# A helical minibinder on the acidic face of a barstar domain

The surface this binder covers is helical and rich in acidic side chains, with a tyrosine and a phenylalanine among them and an arginine at one edge. It belongs to a barstar (barnase inhibitor) domain-containing protein from Betaproteobacteria. Every structure and outcome here is a computational prediction, and none comes from an experiment.

Target sequence: MSSTDLKNILSSDLPRGIYWLNSHASVTDLSKLARLKGMAFFHLEGQKIEGKEQFLNHASIAMKFPSHFGKNWDAFYDCITDMGWVSADGYCIYFDHTDAFAEHHESELETVIELFEDAIDFWKREGQSMLVLFSGAHKPEGMKSI

Starting binder, 68 residues: NKLKEKAKKQIRQYLYRQLYKILRNIKKIAREIAKIIGGEEGKEFVERVKKFLEEIKEIIKKEIPKAL

Backbone model:
């Protein structure tokens, strides 16, 4: 069911939003689907992320942020609303295995979610797709699942 | 010309980014105040601030393209 819902989202003209994946999806399969739509695909490996510093470090590598990246939330937001080093028709970010981050630093994970929500809204006005997918054992309240 | 339109796009995107950062910081302050208030009253305060900031956001976002 969630695979069908994900394909429906990716089939739209401008795939966008934040969704929790109820079932596990292969990172390879997700990457392939995103790239067929002309979207760049970025995998944030949640098993390696327990807090803000690890998140910013991993995200900077995975999303190829400029080398002068300041490693703070404002700098992160600047990067995800710039993306000028990425040549693509949209951006798909998959943040899997969020349990350690949620358990140890729940408020920082909520900050990440808010930053991506703001970025998605920013890109909507610019006519660009940003799709952010999460997975883990404990879905945050209010997040739409697929 | 194309250079002038590219500059307008860069200015618009910069202003949008600054707007979102300001609104996010105001929400952070509201949440700190809500911790002091506590309970349902604190939660209701945060929701009022969020609703007000959303209205401000939409007003400013509509005007930026008109100004450029």
């Amino acid at each position: 069911m969630s695979s069908t819902d994900l394909k429906n989202i990716l089939s739209s003209d401008l795939p966008r939003g934040i969704y929790w994946l109820n079932s596990h999806a292969s990172v390879t399969d997700l990457s392939k689907l995103a790239r067929l739509k002309g979207m760049a695909f970025f995998h944030l490996e949640g098993q390696k992320i327990e807090g803000k510093e690890q998140f910013l470090n991993h995200a900077s590598i995975a999303m190829k942020f400029p080398s002068h990246f300041g490693k703070n939330w404002d700098a992160f937001y600047d990067c995800i609303t710039d993306m000028g080093w990425v040549s693509a028709d949209g951006y798909c970010i998959y943040f899997d295995h969020t349990d350690a981050f949620a358990e140890h630093h729940e408020s920082e994970l909520e900050t990440v979610i808010e930053l991506f929500e703001d970025a998605i809204d920013f890109w909507k006005r610019e006519g660009q797709s940003m799709l952010v997918l999460f997975s883990g054992a404990h879905k945050p309240e209010g997040m739409k699942s697929i | 010309n194309k250079l002038k339109e590219k500059a307008k796009k860069q200015i618009r995107q910069y202003l949008y980014r600054q707007l979102y950062k300001i609104l996010r910081n105001i929400k952070k302050i509201a949440r700190e105040i809500a911790k002091i208030i506590g309970g349902e009253e604190g939660k209701e305060f945060v929701e009022r601030v969020k609703k007000f900031l959303e209205e401000i956001k939409e007003i400013i976002k509509k005007e930026i393209p008109k100004a450029l």

The binder's first helix lies across target Y77 and F122, while its second helix reaches target D121 and R125. Each mutant is made from the best design so far and compared with it.

## The second helix

What happens with E44K and P65N together? Neither binder residue has a steady contact with the target.

Prediction: The modelled interface improves, and both mutations are kept. N65 rests against target R125, while K44 makes no steady contact. The binder shifts: its K9 meets target F122, W123 and E126, and its Q13 leaves E126. Removing a proline may steady the helix, and E44K may suit an acidic partner, but their effects cannot be separated.

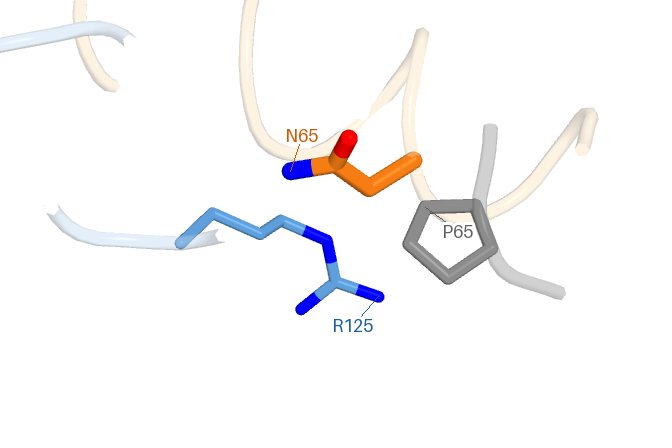
P65N beside target R125, with the old side chain in gray, the new one in orange and target residues in blue. The close-ups each come from a single predicted structure, whose polar contacts are dashed; the text follows the consensus of the predictions, so the two can differ.

How does the binder take K43L with K57R? K43 only grazes target E141, whereas K57 forms a salt bridge with target D121.

Prediction: The pair is computed to be strongly unfavorable, with no reliable placement of the binder. Arginine keeps the positive charge, so either side-chain shape matters at 57 or the leucine does the harm.

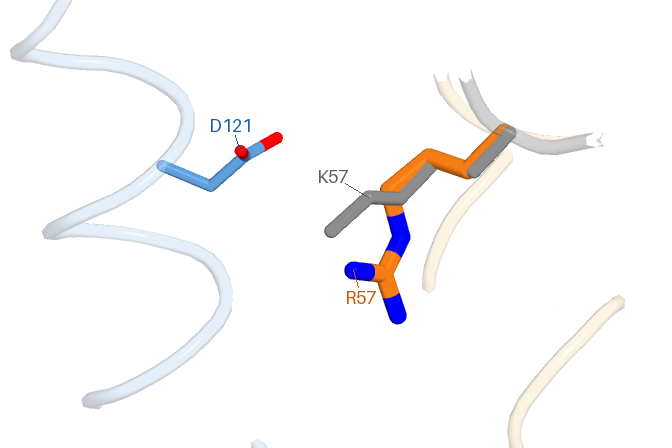
K57R with target D121, the mutant laid onto the earlier design's pose.

## Charged and polar contacts along both helices

Binder R31 forms salt bridges with target E110 and E114. What does R31Y do?

Prediction: The modelled interface deteriorates sharply. Y31 holds no steady contact, and the binder moves, with Q13 replacing K9 against target E126. A neutral ring probably cannot stand in for a positive charge beside these glutamates.

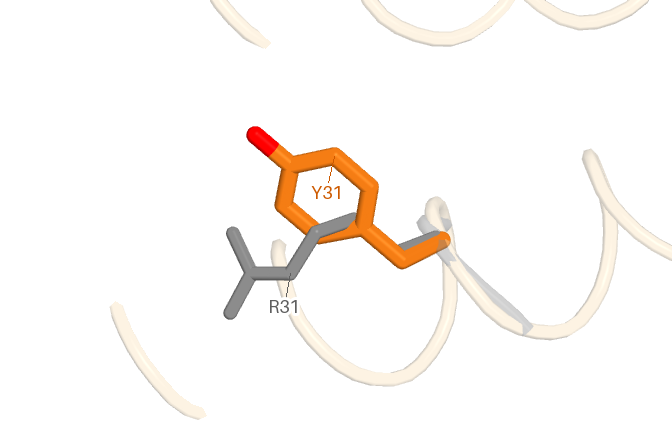
R31Y, with the old binder laid onto the new pose and no target residue near enough to draw.

What about R17K with K57S? Binder R17 lies against target Y77, hydrogen-bonds to it through the backbone, and pairs with D74 and D78. Binder K57 pairs with target D121.

Prediction: This mutant is computed to be highly unfavorable. In a shifted pose, K17 touches target Y77, T81 and F122 without forming a salt bridge, and S57 has no steady partner. Binder R24 picks up target D74, but the lost charge pairs may outweigh that gain.

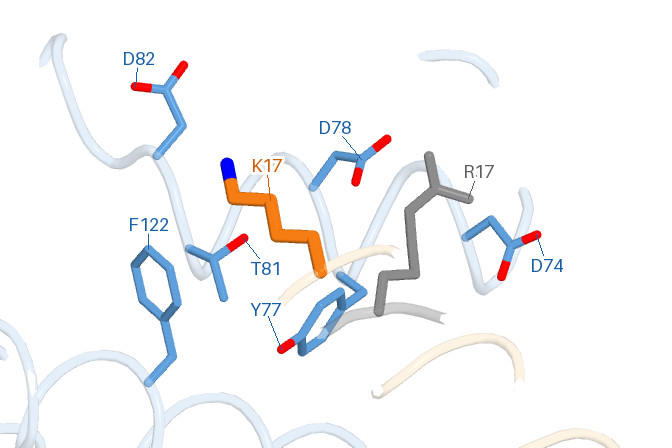
R17K among target D74, Y77, D78, T81, D82 and F122.

Suppose R31Y comes with K57I, replacing the binder's partners for target E110, E114 and D121. What follows?

Prediction: The modelled interface deteriorates severely, and the binder's position becomes uncertain. R31Y is already costly alone, so this says little about isoleucine at 57.

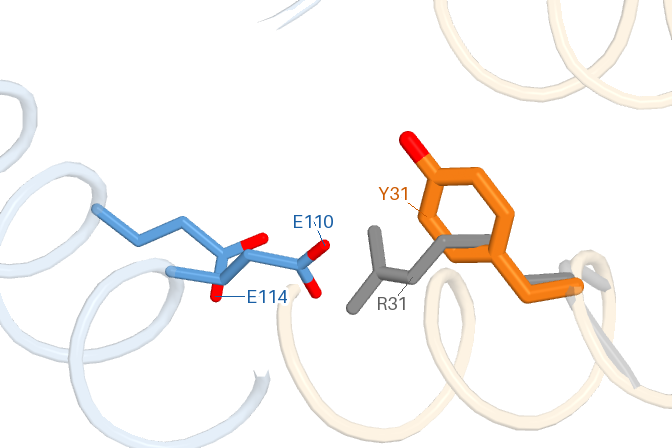
R31Y with target E110 and E114, the mutant overlaid on the earlier pose.

Binder R12 lies against target F122 and the like-charged R125, and forms a salt bridge with E126. How does R12K compare?

Prediction: It is computed to be very unfavorable, leaving no dependable pose. Since the charge is unchanged, arginine's flat, hydrogen-bonding guanidinium group may be what this position needs.

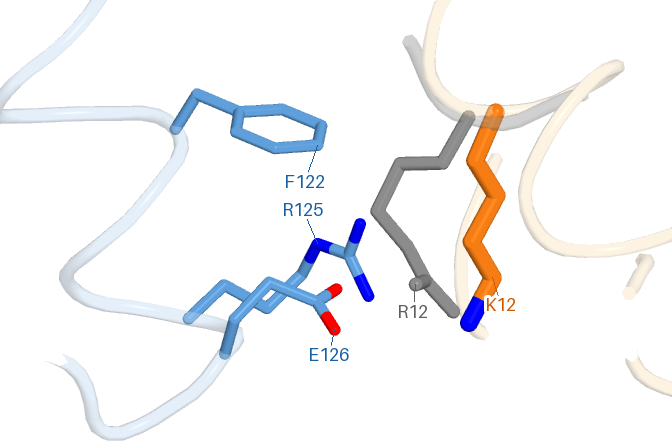
R12K near target F122, R125 and E126.

What comes of Q13F with K57E? Binder Q13 hydrogen-bonds with target Y77, D78 and T81, partly through backbone atoms, and touches F122. Binder K57 pairs with target D121.

Prediction: The modelled interface deteriorates greatly, with no trustworthy arrangement of the chains. Phenylalanine lacks glutamine's polar tip, and glutamate would likely repel D121. Either could be responsible.

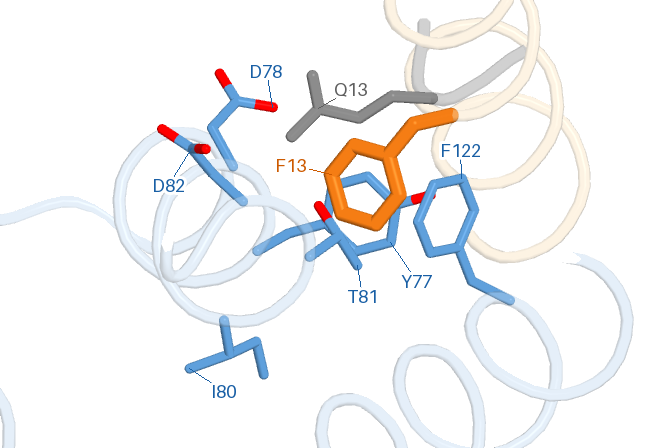
Q13F with target Y77, D78, T81 and F122, the mutant superposed on the earlier pose.

Binder N65 rests on target R125. What is the effect of N65R?

Prediction: The mutation is computed to be strongly unfavorable, and the binder cannot be placed with confidence. A long, positive side chain next to R125 plausibly brings repulsion or crowding.

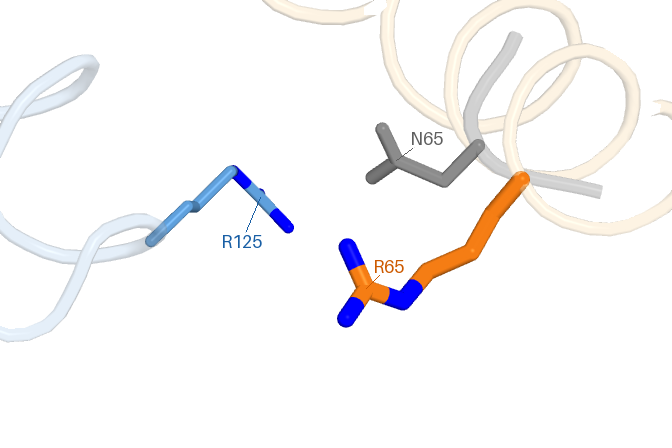
N65R next to target R125.

## The central patch and its surroundings

Neither N25 nor E41 of the binder touches the target steadily. What do N25A and E41K do together?

Prediction: The modelled interface improves, and both are carried forward. The new residues make no steady contact either, so contacts do not explain the gain. Alanine's preference for helices, or a more positive binder overall, might contribute.

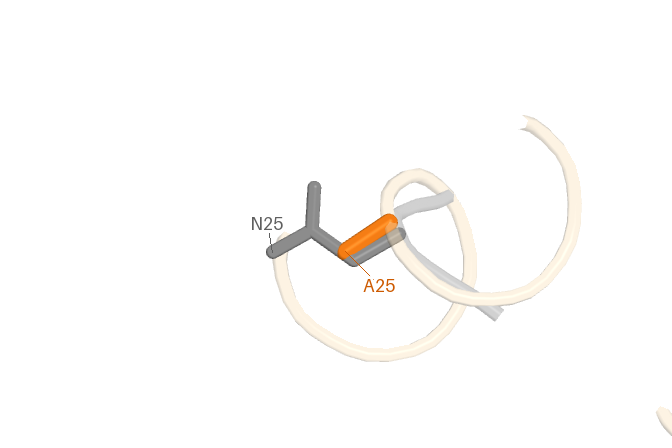
N25A, with no target residue close enough to show.

How do R17I and R24L fare? Binder R17 engages target D74, Y77 and D78, and binder R24 leans on target E114.

Prediction: Together they are computed to be highly unfavorable, and no convincing pose emerges. Hydrocarbon side chains probably make poor partners for these carboxylates, though the blame cannot be divided between them.

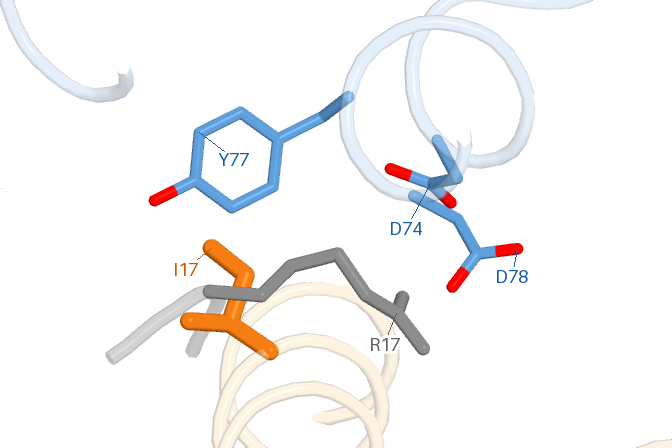
R17I beside target D74, Y77 and D78.

Binder K61, like K57, forms a salt bridge with target D121. What happens with K61V?

Prediction: The modelled interface improves, making this the best design so far. V61 sits against target R125. As the pose shifts, binder Y16 also meets R125, Q13 hydrogen-bonds to target E126, and K9 loses its contacts. A small, neutral side chain may suit the neighborhood of R125 while K57 still serves D121. R31Y causes a similar rearrangement, so that movement alone is unlikely to explain the gain.

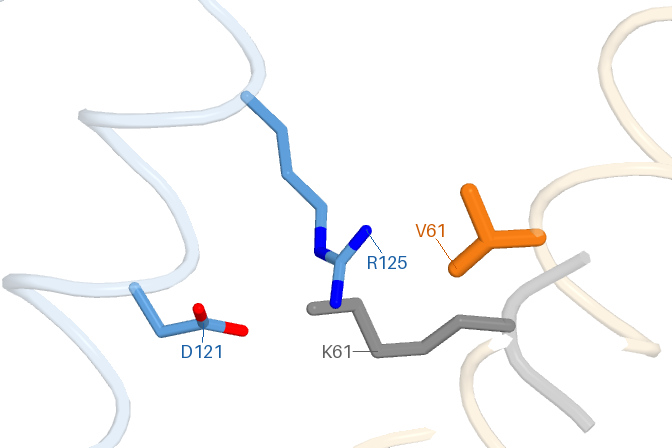
K61V with target D121 and R125.

Next door, binder I60 has no steady target contact. What does I60V change?

Prediction: The modelled interface is essentially unchanged, and I60 stays. Valine makes no steady contact either, and the loss of a methyl group seems tolerated.

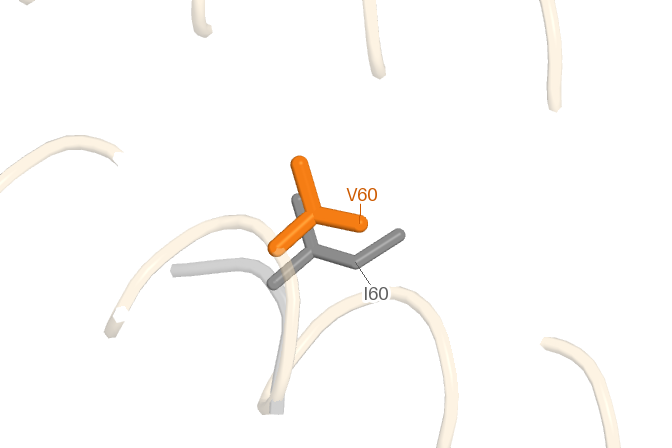
I60V, with no target residue within drawing range.

## Around the target's D78 and D121

Binder K21 lies along target Y77 and forms a salt bridge with D78. Where does K21Q lead?

Prediction: The modelled interface deteriorates sharply. Q21 touches target D74 and Y77 and hydrogen-bonds to D78, while binder R24 loses its packing against target D118. A neutral hydrogen bond appears to be a poor substitute for the charge pair.

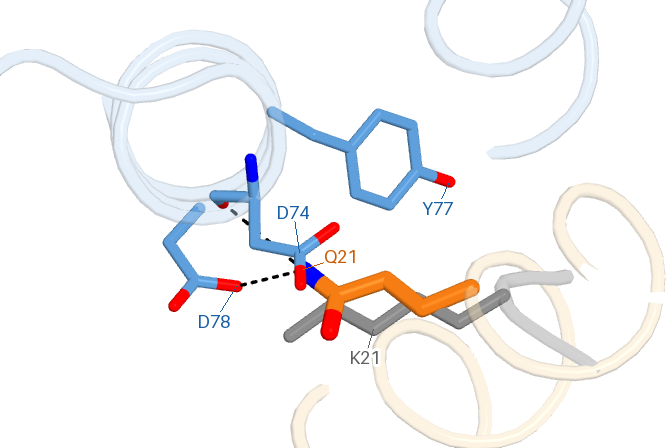
K21Q among target D74, Y77 and D78.

What about Q10K with R48K, at binder positions without steady target contacts?

Prediction: The pair is computed to be about neutral and is not kept. Neither lysine finds a lasting partner, which suggests that extra positive charge does not help everywhere.

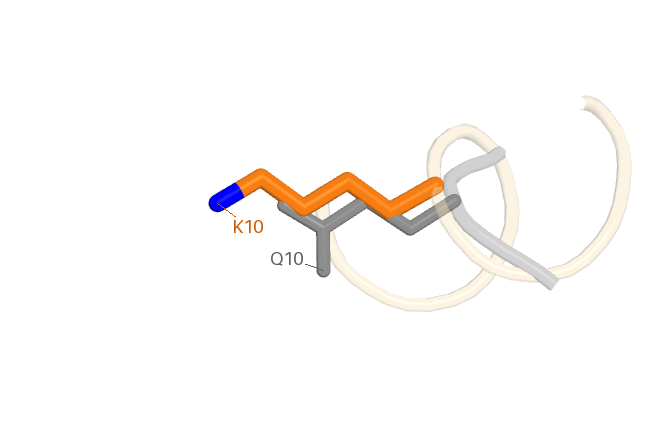
Q10K, with no target residue near enough to include.

And if Q10K comes with I22A, where the binder's isoleucine also lacks a steady target contact?

Prediction: Again the modelled interface stays much the same, and neither mutation is retained. K10 and A22 remain unengaged, which probably explains the indifference.

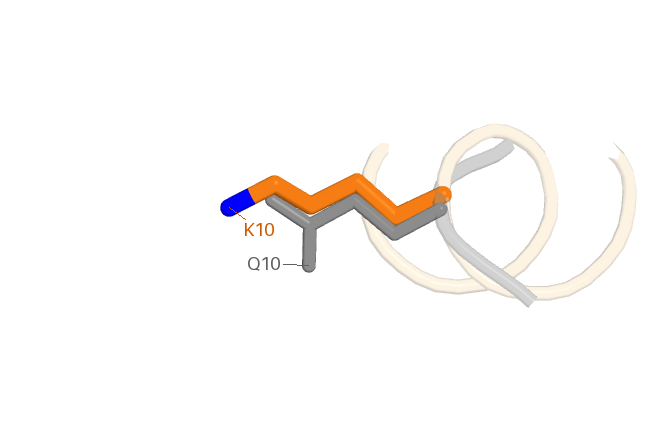
Q10K in this mutant, with no target residue close enough to draw.

Binder K57 pairs with target D121 and sits near the like-charged R125. What does K57N do alone?

Prediction: It is computed to be unfavorable, though less so than the earlier pairs involving this position. N57 only brushes D121 and R125. Losing the salt bridge apparently costs more than any relief from repulsion gains.

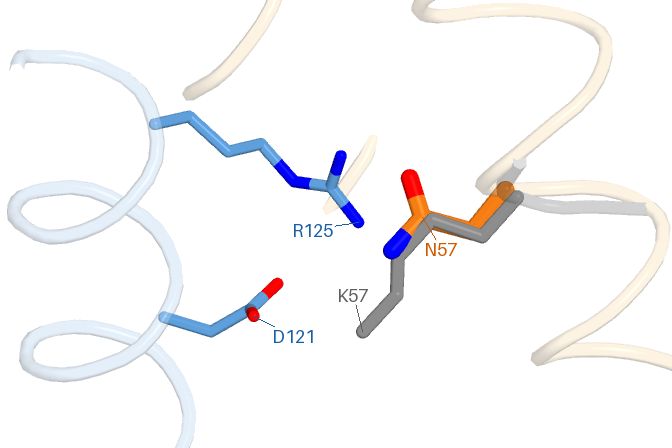
K57N with target D121 and R125.

## The whole interface

The best design overall carries N25A, E41K, E44K, K61V and P65N. Its modelled interface is confidently predicted and greatly improved over the start.

Its sequence: NKLKEKAKKQIRQYLYRQLYKILRAIKKIAREIAKIIGGEKGKKFVERVKKFLEEIKEIIVKEINKAL

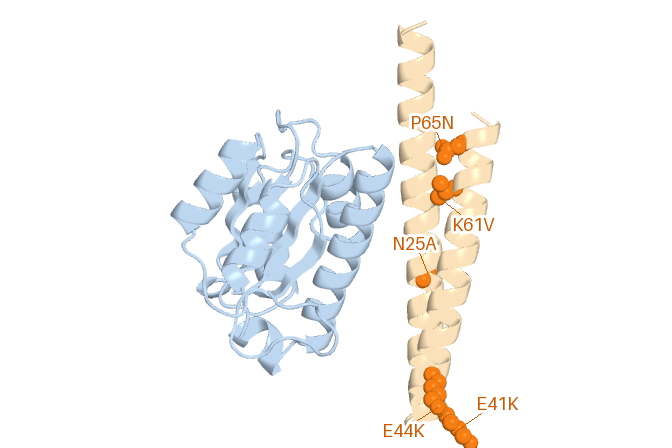
The final complex, with the target in pale blue, the binder in pale orange and side chains that differ from the start as orange spheres.

The predictions favor long, positive side chains facing the target's acidic residues. Binder R12 pairs with target E126, K21 with D78, R24 with D118, K27 and R31 with E114, and K57 with D121. Single mutations support arginine at 12 and 31 and lysine at 21 and 57.

In the center, binder Q13, Y16, R17 and Y20 cover target F122, while R17, Y20, K21 and R24 lie against Y77. These side chains combine packing surface with polar tips. Positions 13, 17 and 24 are tested only in pairs, and 16, 20 and 27 not at all, so their exact needs are less certain.

Around target R125, where binder E58 supplies a negative partner, the predictions favor small, neutral residues: valine at 61 and, less certainly, asparagine at 65. They argue against arginine at 65, against neutralizing the charges at 21, 31 or 57, and against treating lysine and arginine as interchangeable at the interface.